# Nanobody variants against a Pseudomonas Xre/MbcA/ParS-like antitoxin

The target was the antitoxin Xre/MbcA/ParS-like toxin-binding domain-containing protein from Pseudomonas.

Target sequence: MKSVTSSAEKAVLGKAFIRAGEGLGLDDTALSTVLDKQVSTVLLLRDGHELLQPSTDAWSRALLLVELYQSLLAIIGNEQDARSWLSSKNRGLCGRPRDLITCRVGLEKVVQYLAATRALI

Starting nanobody, numbered sequentially rather than by an antibody scheme: DVQLVESGGGLVQAGGSLRLSCAASGFTFSKDVMYWGRQAPGKGREWVSGINPDGSQNAYASSVKGRFTISRDNAKNTLYLQMNNLKPEDTALYYCARLRQGPFGLLEPDYWGQGTQVTVSS

All structures and outcomes below were computed rather than measured, and remain unverified predictions.

## CDR2, CDR1 and the contacts with the target's Gly92 loop

The first design carried I51Y in CDR2, where the binder's Ile51 only grazed target Leu120. With this replacement, interaction was predicted to be strongly disfavoured relative to the starting design. The variant could not be placed reliably on the target, so no contacts explained the loss. This position usually points into the nanobody's core, where a tyrosine ring may have been too bulky.

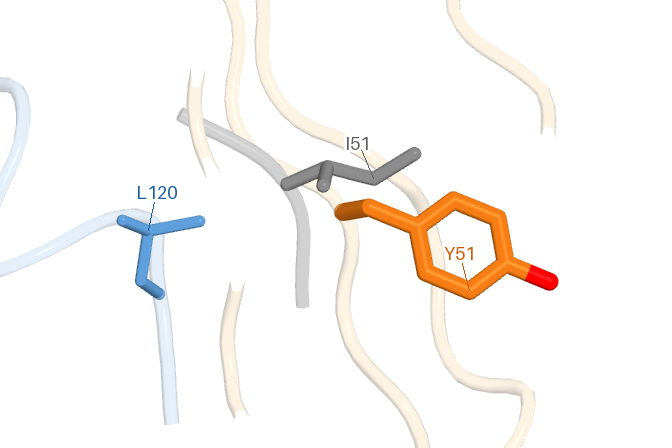
I51Y beside target Leu120, with the old side chain in gray, the new one in orange and the target in blue. The close-ups each come from a single predicted structure, whose polar contacts are dashed; a bond that most other predictions lack is treated as absent in the text.

Y35R replaced a CDR1 tyrosine that lightly touched target Gly92. Adding it to the starting binder was expected to make binding weaker. The modelled complex was uncertain, but a flexible, charged arginine was plausibly a poor substitute for an aromatic ring near a target loop that already carried Arg91.

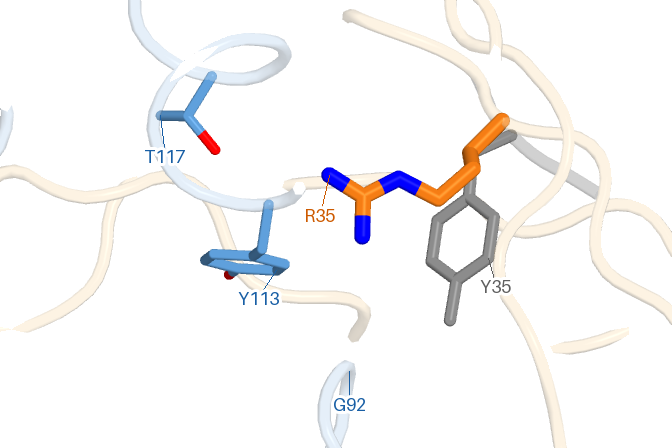
Y35R with target Gly92, Tyr113 and Thr117.

G50L put a side chain on CDR2's Gly50, which had only marginal contact with target Leu120. In silico, affinity was on par with the starting design, and the replacement was not kept. The leucine lay against target Ala116 and Leu120. Binder Tyr35 settled against target Gly92 and hydrogen-bonded to its backbone, and binder Glu46 formed a salt bridge with target Lys109. However, binder Leu107 lost its contact with Leu120, so the gains may have been offset.

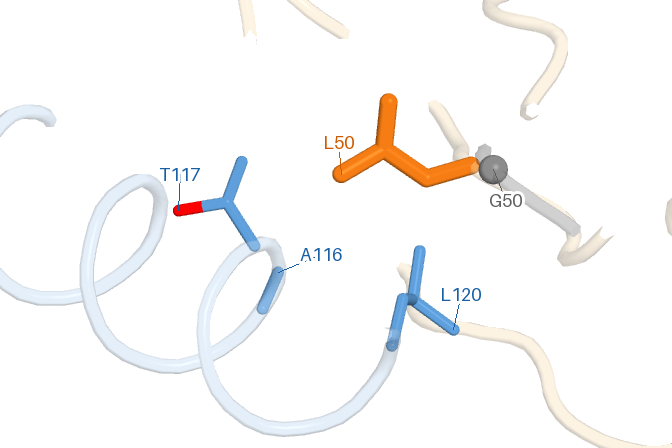
G50L with target Ala116, Thr117 and Leu120.

P109Q changed the CDR3 proline that rested on target Arg91 and Gly92. Once it was made, the binder was predicted to grip more loosely than the starting design. No dependable bound arrangement emerged. Proline restricts the backbone and offers a compact nonpolar ring, and either property may have helped CDR3 sit against this target loop.

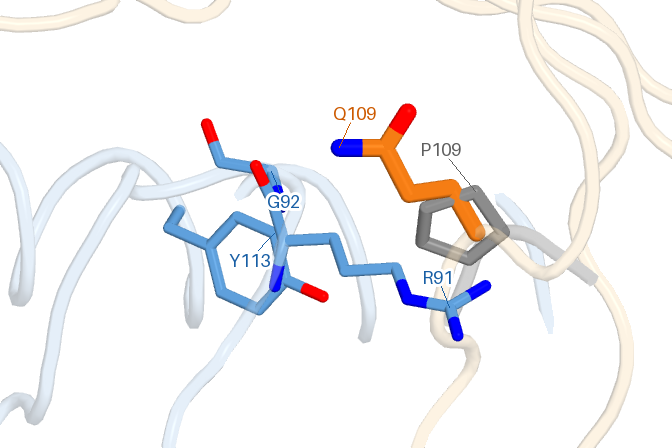
P109Q with target Arg91, Gly92 and Tyr113.

I51T altered the binder's Ile51, at the fringe of target Leu120. Its computed effect on binding was essentially nothing, so the starting design remained the best so far. Threonine made the same glancing contact. Like isoleucine, it is compact and branched at the beta carbon, which suggested that size and shape explained why it was tolerated where tyrosine was not.

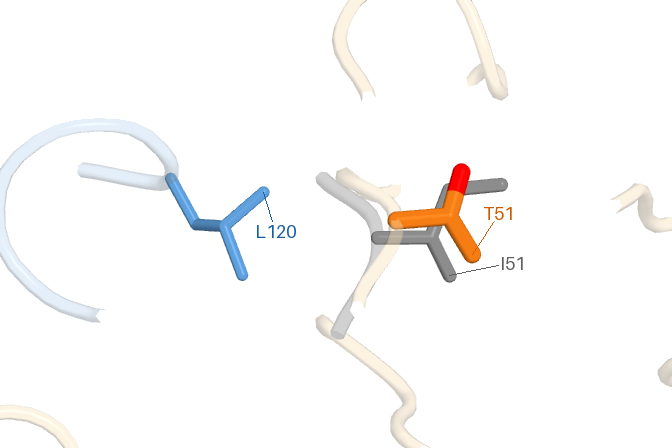
I51T beside target Leu120.

## Around the target's C-terminal end

Q57W replaced a CDR2 glutamine that brushed target Ala119 and Leu120. In this variant, the modelled interaction was heavily disfavoured compared with the starting design. There was no trustworthy placement from which to read contacts. A large, rigid indole may have been hard to fit beside the end of the target helix.

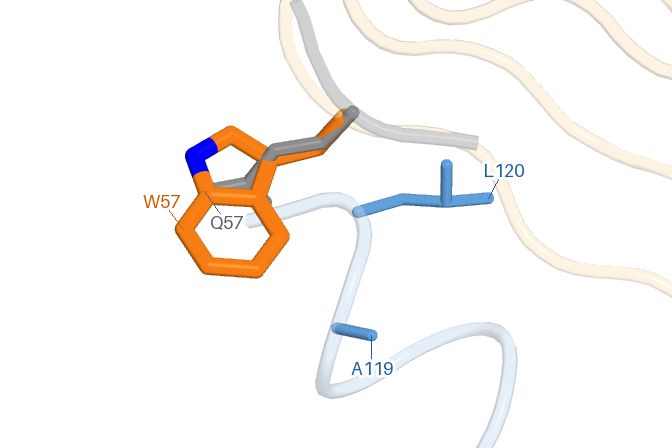
Q57W with target Ala119 and Leu120.

Q57K changed the same glutamine, with its faint contacts to target Ala119 and Leu120. Adding it was predicted to make binding tighter, and it was carried forward in the best design so far. Lys57 hydrogen-bonded to the backbone of target Ile121, although binder Leu107 lost contact with target Leu120. Ile121 ended the modelled chain, and a slender, positively charged side chain probably suited its exposed oxygens better than glutamine or tryptophan did.

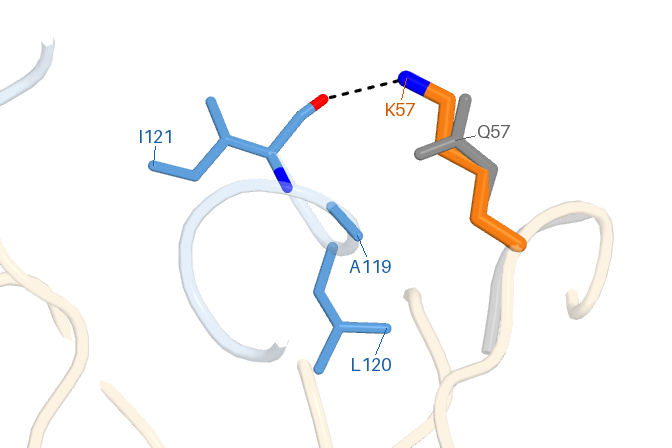
Q57K with target Ala119, Leu120 and Ile121.

L107T was made in CDR3, where Leu107 leaned on target Thr117 and hydrogen-bonded through its own backbone to target Tyr113. Computed affinity declined relative to the best design so far. Threonine kept the backbone bond but not the side-chain packing. Elsewhere, binder Leu106 reached Thr117, and binder Ala59 met target Leu120 while binder Val33 lost it. These shifts apparently did not make up for removing a longer, nonpolar side chain.

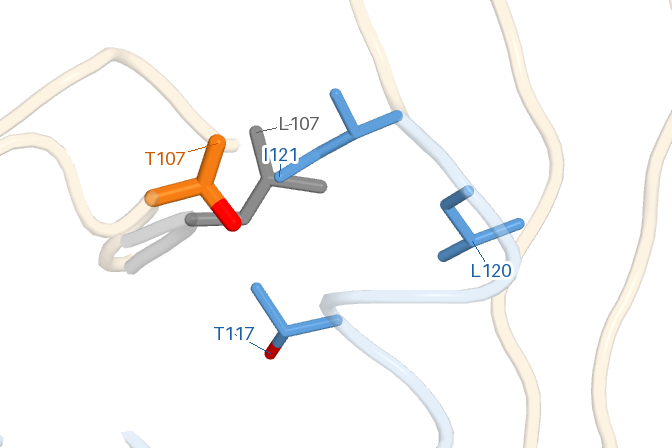
L107T with target Thr117, Leu120 and Ile121.

V33Y replaced the CDR1 valine that sat against target Leu120. With it in place, the binder was expected to hold the target more tightly than the best design so far, and V33Y was kept alongside Q57K. Tyr33 covered both Leu120 and Ile121 of the target. Binder Ala59 also gained contact with Leu120, and binder Leu106 with target Tyr113 and Thr117, while framework Arg45 lost target Cys94. The ring probably spanned more of the target's hydrophobic tail than valine could.

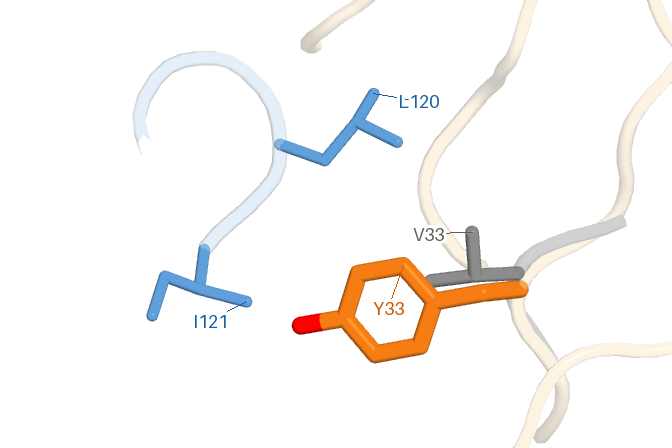
V33Y with target Leu120 and Ile121.

Y33H exchanged that tyrosine, lying across target Leu120 and Ile121, for a smaller, more polar ring. This did essentially nothing to predicted binding, and Tyr33 stayed. His33 retained the Leu120 contact and hydrogen-bonded to that residue's backbone, but no longer lay against Ile121. In the framework, Arg45 regained target Cys94 and Trp47 lost target Gln112. The hydrogen bond may have compensated for the smaller contact surface, allowing either ring to serve.

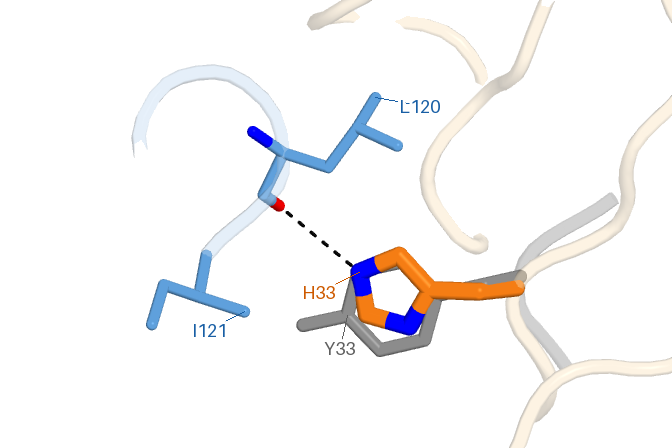
Y33H with target Leu120 and Ile121.

## The patch around target Trp85 and Tyr113, and the CDR2 rim

F104M changed the CDR3 phenylalanine that touched target Ile76, Asp81, Ser84 and Trp85. Interaction was predicted to be unaffected, and the best design so far kept Phe104. Methionine held on to Ile76, Asp81 and Trp85 but gave up Ser84. A sizeable hydrophobic side chain seemed sufficient here, with or without an aromatic ring.

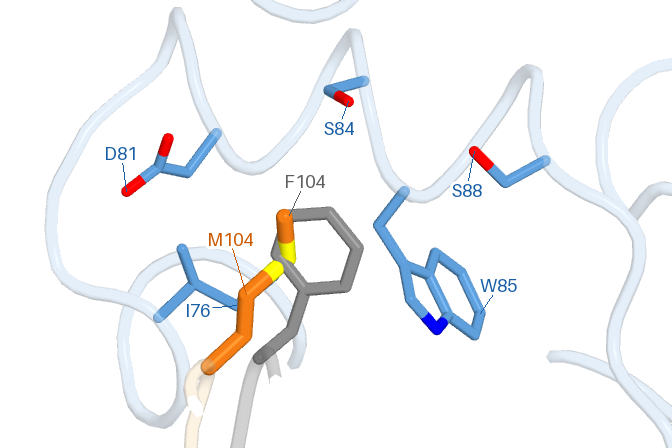
F104M with target Ile76, Asp81, Ser84, Trp85 and Ser88.

N58T replaced a CDR2 asparagine that skimmed target Ala119 and Leu120. Adding it was expected to leave binding no different, and it was not carried forward. Thr58 only just reached Leu120. Both small polar residues probably sat too far out on the rim to contribute much.

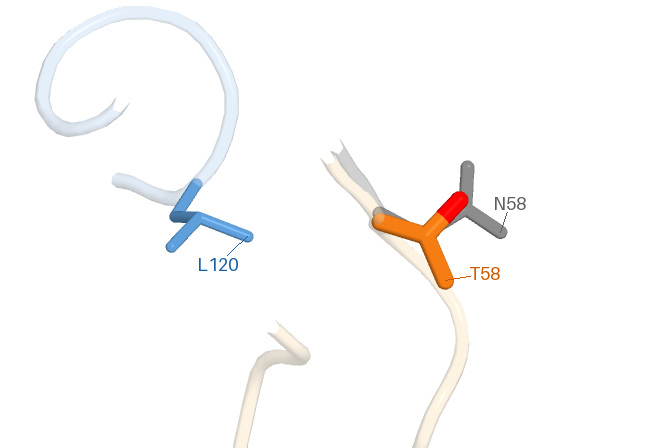
N58T beside target Leu120.

L106I moved the branch point of a CDR3 side chain nestled among target Ile75, Trp85, Tyr113, Leu114 and Thr117. In silico, affinity improved over the best design so far, and the replacement joined V33Y+Q57K. Ile106 traded Thr117 for target Ile76 and kept the other contacts, while the backbone of binder Leu107 gained a hydrogen bond to Thr117. Because leucine and isoleucine are alike in size and hydrophobicity, the gain likely came from shape: a closer fit between the target helices, with the neighbouring backbone better positioned.

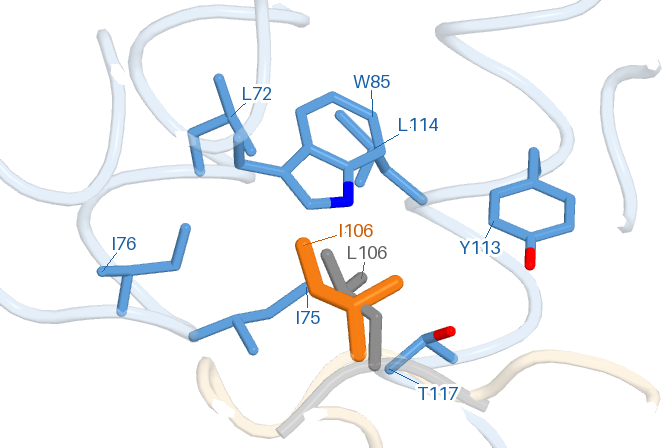
L106I with target Leu72, Ile75, Ile76, Trp85, Tyr113, Leu114 and Thr117.

N58K put a positive charge in place of binder Asn58, which still had only slight contact with target Ala119 and Leu120. The resulting binder was predicted to grip about as tightly as the best design so far, and Asn58 was retained. Lys58 merely grazed Leu120 and formed no hydrogen bond like that of the adjacent Lys57. As with threonine, the side chain appeared to have little to engage.

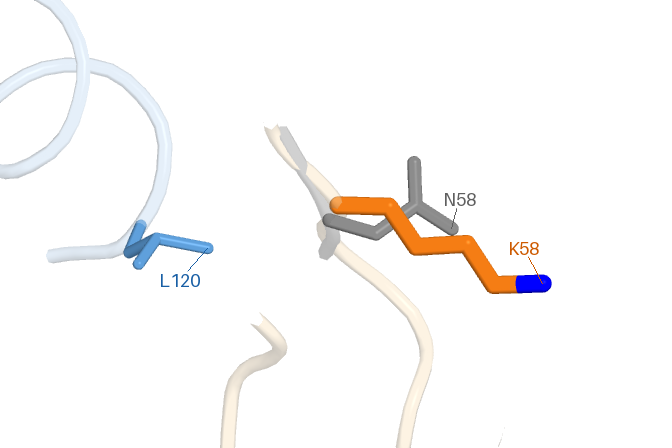
N58K beside target Leu120.

L107V shortened binder Leu107, which by then lay against target Thr117, Leu120 and Ile121 and hydrogen-bonded through its backbone to target Tyr113 and Thr117. The modelled effect was to reduce binding relative to the best design so far, so leucine stayed. Valine preserved only the bond to Tyr113. Nonpolar valine and polar threonine had both fallen short, which pointed to their shorter reach or beta branching, more than to polarity, as the cause.

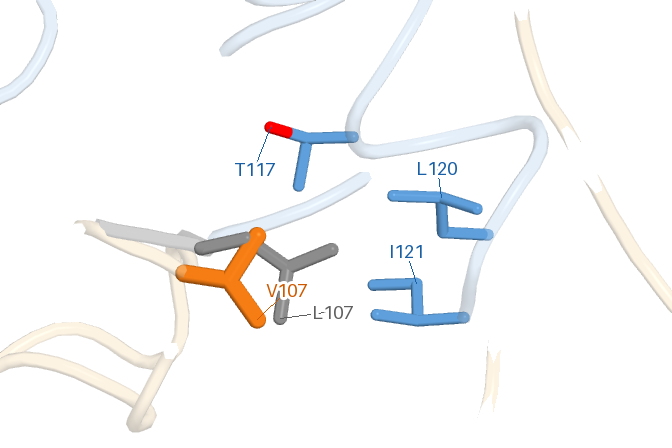
L107V with target Thr117, Leu120 and Ile121.

## The whole interface

The best design overall was V33Y+Q57K+L106I, which was predicted to bind far better than the starting design and had a confidently modelled interface.

Final sequence: DVQLVESGGGLVQAGGSLRLSCAASGFTFSKDYMYWGRQAPGKGREWVSGINPDGSKNAYASSVKGRFTISRDNAKNTLYLQMNNLKPEDTALYYCARLRQGPFGILEPDYWGQGTQVTVSS

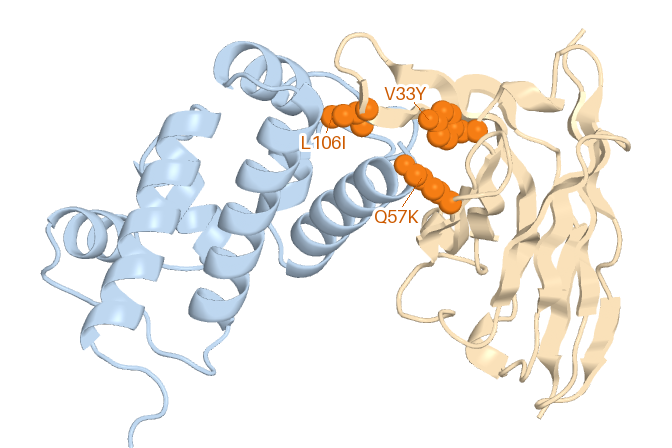
The final complex, with the target in pale blue, the binder in pale orange and the side chains of V33Y+Q57K+L106I as orange spheres.

The predictions favoured a hydrophobic CDR3 shaped to the target's helices. Binder position 106 did better with isoleucine than leucine among target Ile75, Ile76, Trp85, Tyr113 and Leu114. Position 107 favoured leucine, with its backbone bonded to target Tyr113 and Thr117, while position 104 accepted phenylalanine or methionine. Binder Pro109 and Trp112 met the target loop at Arg91, and framework Trp47 rested on target Gln112 and Ala116, although neither tryptophan was varied.

At the target's Leu120 and Ile121, the predictions favoured a ring at binder position 33, either tyrosine or histidine, and a lysine at 57 that could reach the terminal backbone. Leucine at 50 and threonine or lysine at 58 offered no predicted advantage. The changes to avoid, on this computed evidence, were above all bulky aromatics at binder positions 51 and 57, followed by short beta-branched residues at 107, arginine in place of Tyr35 and glutamine in place of Pro109.